A tryptophan on one strand of the target marks the edge of a largely nonpolar, glycine-rich surface, with a cluster of charged side chains nearby. The target is an outer membrane beta-barrel domain protein from Candidatus Kryptonia, and the binder began as a 77-residue minibinder with two helices. All structures and binding effects described here were computed, so however plausible, they remain unmeasured.

Target sequence: MKKIFIIIALTLISLDYSHAQLTVAGEGIYIIPVGGFSGWFDKHYSGTIYLGQVRGRSSFLFGGIEFYKFYKENKDKLYYKDLNLELKIYGVGAEYRHSLIDFYFVNLYGVLGTGLYRWFGLRGEYSIKDSVGNVIDYVAERRYQDWGAGFWGGGGVEFKIIKNLSLNLNARYKIIVGEMWQTLILRLEQTSGFQWLGIQTGLQVKF

Starting binder: GPPPGTPGARAEQQQDEQRPQRRERLKAMFRKAMPVVRAMIADIRRRAAAGEGPEDQAVLAAFLLIVEARLQFMVDQ

Predicted starting complex, target first:
Amino acid sequence: MKKIFIIIALTLISLDYSHAQLTVAGEGIYIIPVGGFSGWFDKHYSGTIYLGQVRGRSSFLFGGIEFYKFYKENKDKLYYKDLNLELKIYGVGAEYRHSLIDFYFVNLYGVLGTGLYRWFGLRGEYSIKDSVGNVIDYVAERRYQDWGAGFWGGGGVEFKIIKNLSLNLNARYKIIVGEMWQTLILRLEQTSGFQWLGIQTGLQVKF
Amino acid sequence: GPPPGTPGARAEQQQDEQRPQRRERLKAMFRKAMPVVRAMIADIRRRAAAGEGPEDQAVLAAFLLIVEARLQFMVDQ
Repeated sequence: MKKIFIIIALTLISLDYSHAQLTVAGEGIYIIPVGGFSGWFDKHYSGTIYLGQVRGRSSFLFGGIEFYKFYKENKDKLYYKDLNLELKIYGVGAEYRHSLIDFYFVNLYGVLGTGLYRWFGLRGEYSIKDSVGNVIDYVAERRYQDWGAGFWGGGGVEFKIIKNLSLNLNARYKIIVGEMWQTLILRLEQTSGFQWLGIQTGLQVKF
Repeated sequence: GPPPGTPGARAEQQQDEQRPQRRERLKAMFRKAMPVVRAMIADIRRRAAAGEGPEDQAVLAAFLLIVEARLQFMVDQ
């Protein structure tokens, strides 16, 4: 386990920085759940800070610690509308951006990324009722946790505002895949992953 | 939790009993992906040794090594 993080760190250190700019970016994230995950949670906001390098037709951004908190249930889709759901996701990510068209003050790019995540879920208690409203069963509150691997792809645009300062706007489809059947369980829509469309915007400084 | 033998308790127990099988299916998926990632890394390294490919292909190879390490971590869980 520690060997994996050491290998990653040594790989990043071994990159030739003599021909690369260091870069820092901060981006706000608008999270739109999709697929089965959209049946549980509504839209949310988050943010991230990237550290990395820019070299040639590629940038390698290394994301810091990522935090996601989902607490706004999708009441339009939940079978038990008063059900309390909460999901917290902590992780670290790495993102590869590759320039496709770089013209004057505009850089269009593709995005690929991966991350390692630890997630913590809460499904509140609820009662199961028969057709006349009588309680026939009781399902106690339950907490869940596990590891997950994140992967994403997308694209975006960089607007070069001044020397070494840019504005980014990008979108990605992100999935966090883990133990597929142990997650939050709600009737027929069992999810084995957390999937969302992320729309991100923020500032980037190059050194 | 609900009393034993109720529909709610039974459903949760069934999901818990199936957990090892689901975990092994997930690991199998990651094991199938690893040779593809390794082949991509090897292809970049072969082209670089031959003086071919874009100047920044080393950055993509570094990213793919991180992908490989991530997949291996999940298989080991």

The first candidate carried A11R, in the binder's first helix, where alanine made no steady contact with the target. The substitution did not alter predicted affinity. The arginine formed a salt bridge with target D137, but binder R19 lost its own with target E179, perhaps cancelling any benefit. The starting binder remained the parent sequence, the best design so far and the basis for further substitutions.

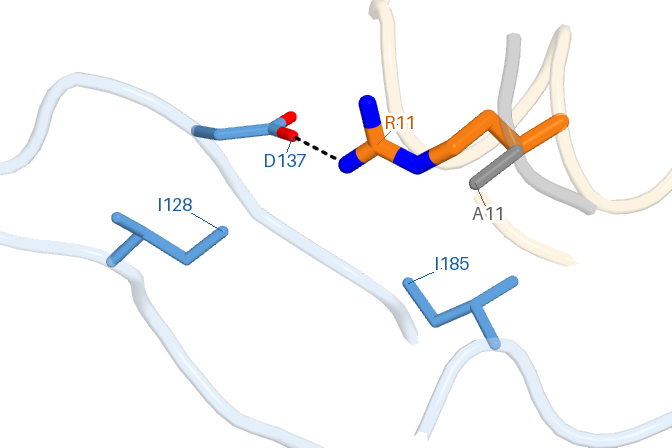
A11R near target I128, D137 and I185, with the old side chain in gray, the new one in orange and target residues in blue. In every panel, a dashed line is a polar contact in that particular model; the text follows the consensus of the predictions, so the two can differ.

Next door, E12L replaced a glutamate that formed a salt bridge with target R123. This candidate underperformed the parent sequence in the prediction and was dropped. The model could not place it on the target with confidence, so no new contacts could be read. Leucine cannot pair with arginine, and losing that pairing probably cost the first helix an anchor.

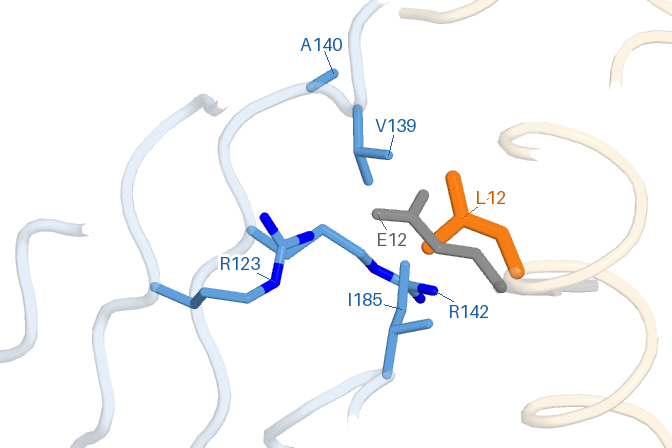
E12L with target R123, V139, A140, R142 and I185.

In the second helix, F73L changed a ring that lay against target I4, L116 and W147. Carrying it, the binder was expected to be about as strong as before, and F73 stayed. The leucine left those partners for target M1, while contacts elsewhere shifted in both directions. The aromatic ring appeared dispensable.

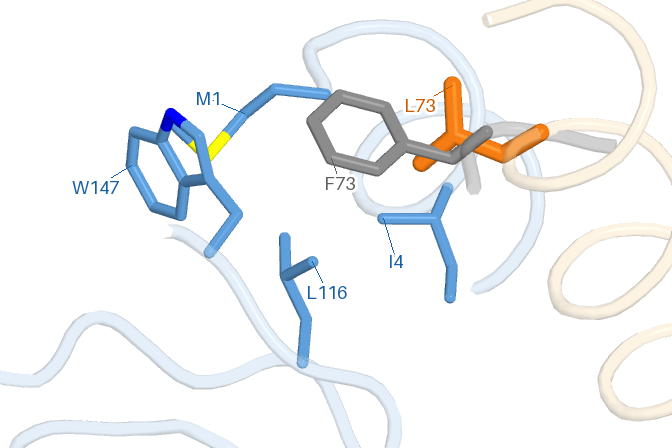
F73L with target M1, I4, L116 and W147.

Then came I44A, at a first-helix position with no steady target contact. It helped predicted binding and entered the parent sequence. Alanine did not reach the target either, but binder R22 gained a hydrogen bond to target Q182, and binder Q77 one to target W147. The smaller, helix-favoring residue may have let the helices settle differently, though any such effect was indirect.

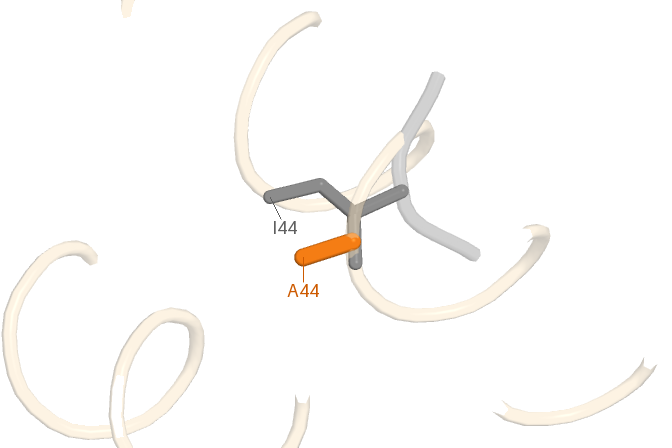
I44A, with no target residue near enough to be drawn.

Q15L and L65E arrived together. Binder Q15, in the first helix, only grazed target Q182, I185 and R187, while L65, in the second, had no steady partner on the target. The pair improved modelled binding, and both were carried forward. L15 rested against target Q182, E65 stayed clear of the interface, and the hydrogen bonds that had come with I44A disappeared. Closer packing at 15 or a more polar surface at 65 could have helped, but neither could be credited alone.

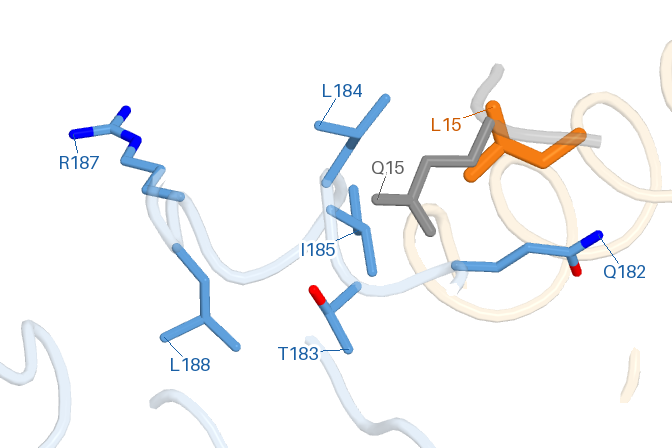
Q15L beside target Q182, T183, L184, I185, R187 and L188.

P7R replaced the proline at the start of the first helix, which leaned on target D137. The substitution decreased predicted affinity and was set aside. Arginine still touched D137 but formed no salt bridge with it. Proline suits a helix's first turn, and its rigidity may have held this end of the binder in position.

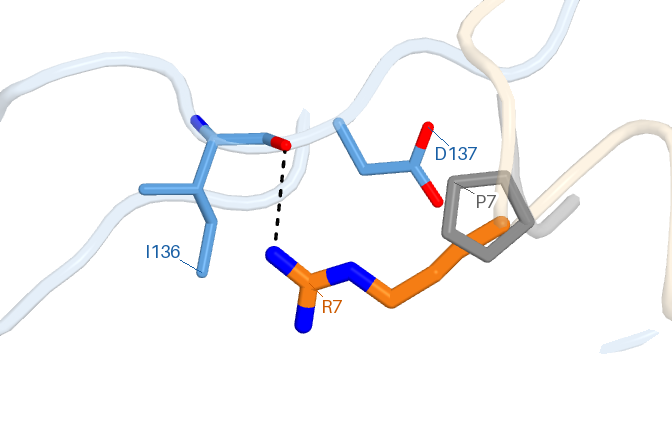
P7R beside target I136 and D137.

In the second helix, R70T shortened a side chain that stretched across target T114, G115 and L116. The candidate outperformed the parent sequence in the prediction and replaced it. Threonine contacted target A149 instead. This patch offered arginine no acidic partner, so a compact, uncharged residue was probably cheaper to bury.

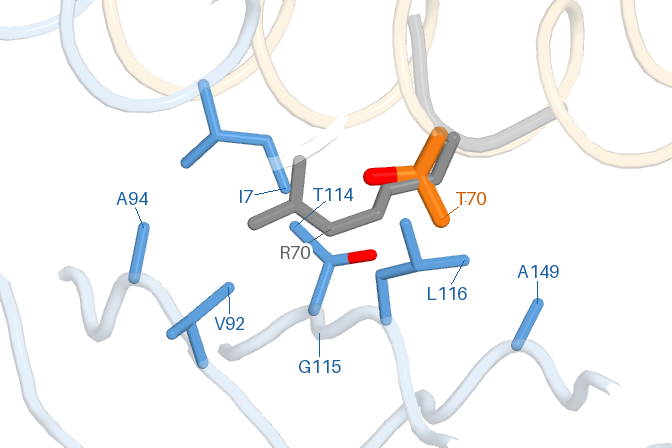
R70T among target V92, A94, T114, G115, L116 and A149.

Another candidate combined E55Q and F63Y. Binder E55 merely brushed target G56 and R57, whereas F63 sat among target L61, A94, Y96, L112, G113 and T114. With both changes, the binder was predicted to be no different in strength, and neither was kept. Q55 remained peripheral. Y63 gave up A94 but hydrogen-bonded to the backbone of G113, while binder D16 lost a hydrogen bond to target Q182. These looked like even trades.

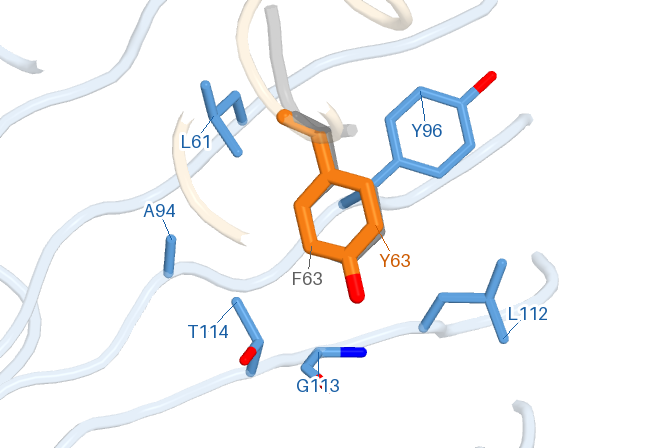
F63Y with target L61, A94, Y96, L112, G113 and T114.

A62L enlarged a second-helix alanine that scarcely reached target L61. It left computed binding essentially unchanged, so alanine stayed. The leucine did settle against L61, and binder E55 came into contact with target R57. There was room for the bulk, but this extra packing apparently added little.

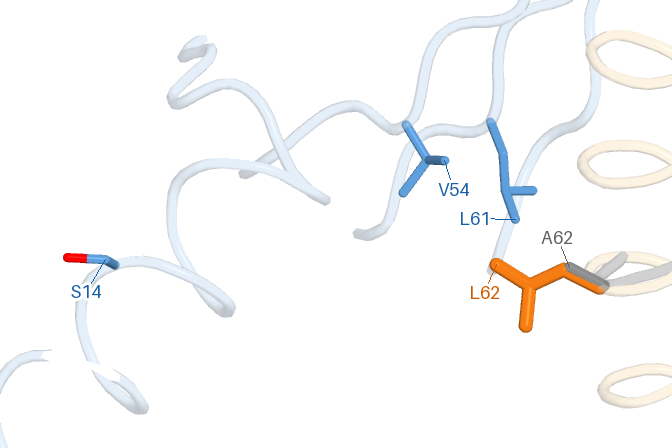
A62L near target S14, V54 and L61.

E12D and L15M were tried together in the first helix. Binder E12 paired with target R123 and hydrogen-bonded to Y144, and binder L15 touched target Q182. The pair probably made no difference to modelled binding and was not adopted. Aspartate lost Y144 but formed salt bridges with both R123 and R142, and methionine kept the Q182 contact. Set beside E12L, this suggested that negative charge mattered more than length at position 12.

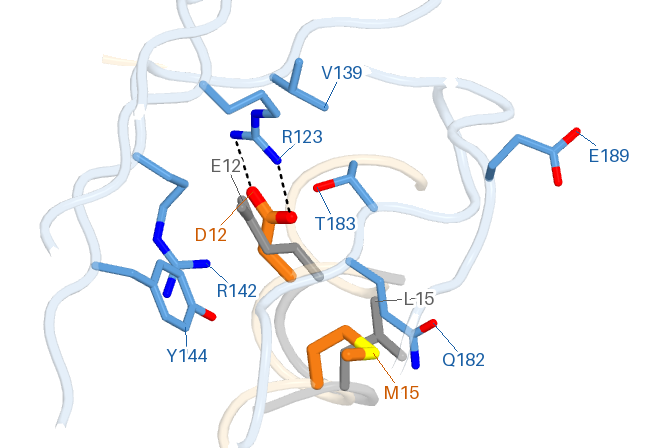
E12D and L15M with target R123, V139, R142, Y144, Q182, T183 and E189.

I66F changed a second-helix isoleucine that contacted target T11, A94 and T114. Predicted affinity held steady, and I66 was retained. The ring kept only A94, so the position seemed to tolerate a larger hydrophobic residue without making use of it.

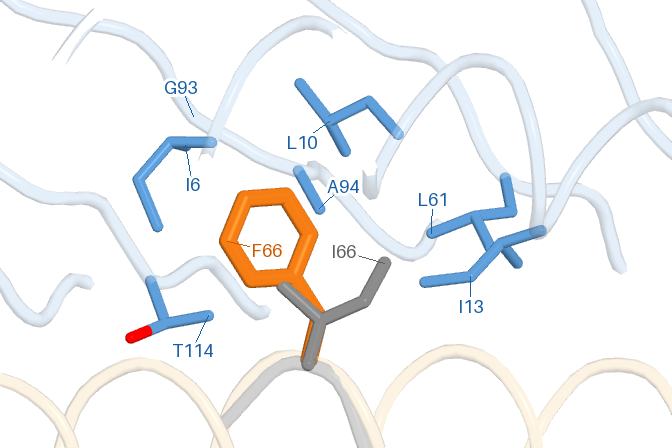
I66F near target L10, L61, A94 and T114.

F63Y then returned alone, replacing the ring that spanned target L61, A94, Y96 and L112 through T114. The candidate was computed to perform like the parent sequence, which kept F63. Tyrosine again lost A94 and bonded to the G113 backbone. That bond may only have repaid the cost of taking the hydroxyl out of water.

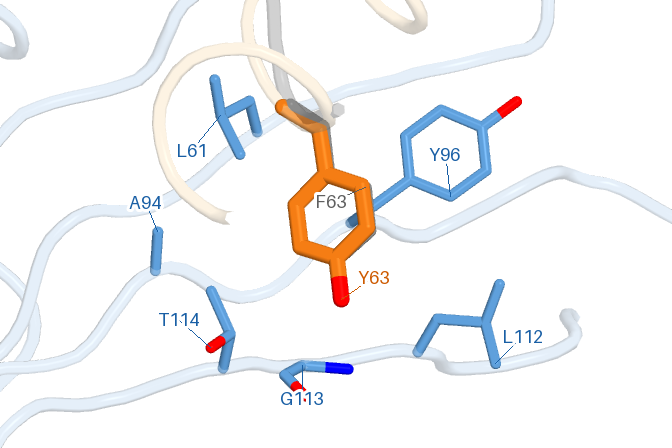
F63Y against target L61, A94, Y96, L112, G113 and T114.

R23I removed a first-helix arginine that formed salt bridges with target D146 and E179. Carrying it, the binder was expected to bind about as well, and the parent sequence was unchanged. Isoleucine simply rested against E179, while binder L15 picked up target T183. Neighboring basic residues, particularly binder R19, may have been enough to satisfy this acidic patch.

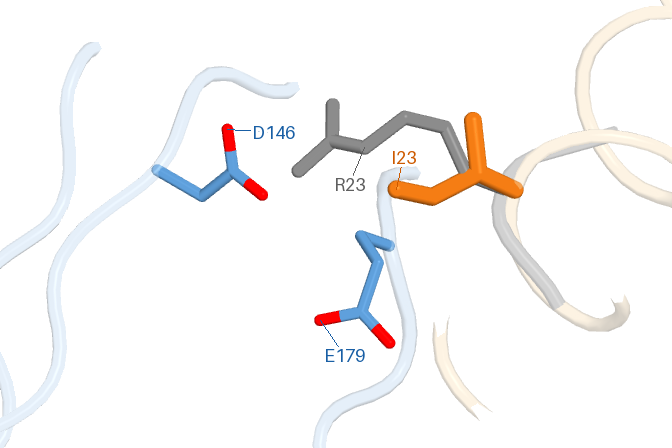
R23I beside target D146 and E179.

L15S put a small polar residue in place of the leucine touching target Q182. It did not change predicted binding and was not carried forward. Serine still reached Q182, and binder E12 gained a contact with target T183. With methionine also tolerated, leucine's hydrophobic bulk seemed unnecessary here, a further reason not to assign the earlier joint gain to it.

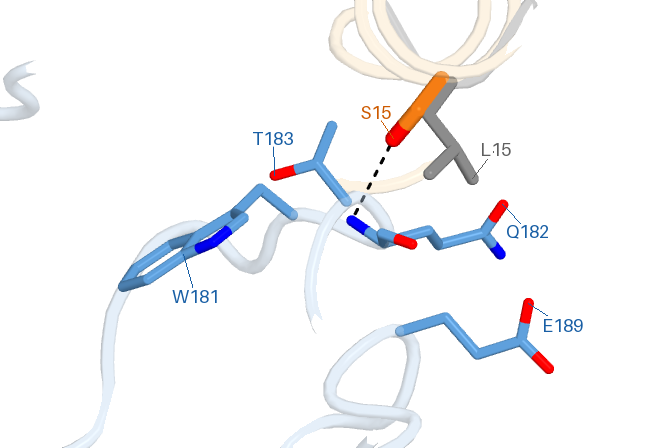
L15S near target W181, Q182, T183 and E189.

V59I extended a second-helix valine that lay against target F60 and Y96. It made no clear difference to predicted binding, so valine stayed. Isoleucine additionally reached target V54, R55 and S59, but binder D56 lost its side-chain hydrogen bond to S59, possibly offsetting the broader contact. Binder D16 also lost its bond to target Q182, as it had in several candidates that held level, suggesting that this bond counted for little.

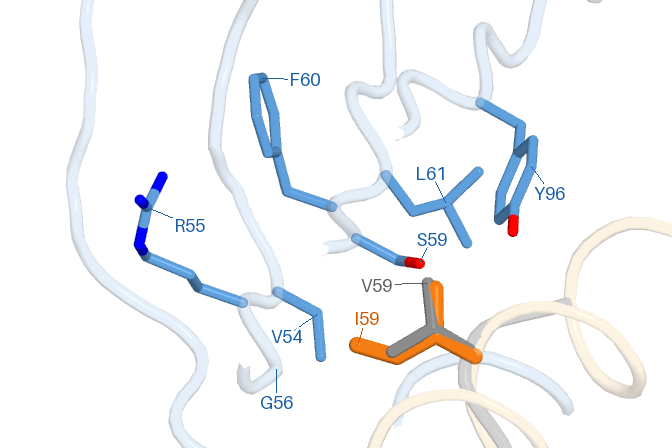
V59I among target V54, R55, G56, S59, F60, L61 and Y96.

The best design overall was the R70T candidate, which also carried I44A, Q15L and L65E. It was predicted to bind far better than the starting binder, with a confidently modelled interface.

Final binder: GPPPGTPGARAEQQLDEQRPQRRERLKAMFRKAMPVVRAMIADARRRAAAGEGPEDQAVLAAFLEIVEATLQFMVDQ

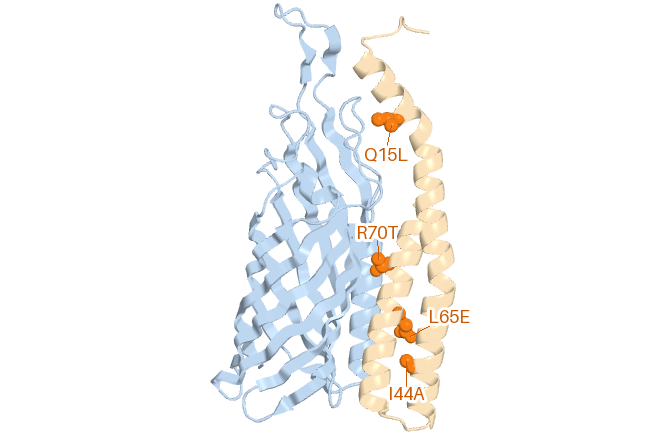
The final complex, with the target in pale blue, the binder in pale orange and the side chains that differ from the start as orange spheres.

For this target, the predictions favored a binder with a charged face and a hydrophobic one. On the first helix, they favored proline at 7 beside target D137 and an acidic residue at 12 facing target R123. Binder D16 paired with target R142, and binder R19, R22 and R23 met the acidic patch of target D146 and E179, although R23 was replaceable and position 15 was permissive.

Along the strands, the modelled interface rested on hydrophobic residues at binder positions 30, 59, 60, 63, 66, 67, 71, 73 and 74, covering the surface from target Y96 to W147 and F151, with binder D56 hydrogen-bonding around target R57 to S59. Either phenylalanine or tyrosine served at 63, and a small, uncharged residue was favored at 70. Away from the interface, the predictions favored alanine at 44, and glutamate at 65 as part of a pair. They argued against arginine at 7 or 70 and against giving up the charge at 12, and they offered no reward for extra bulk at 59, 62 or 66.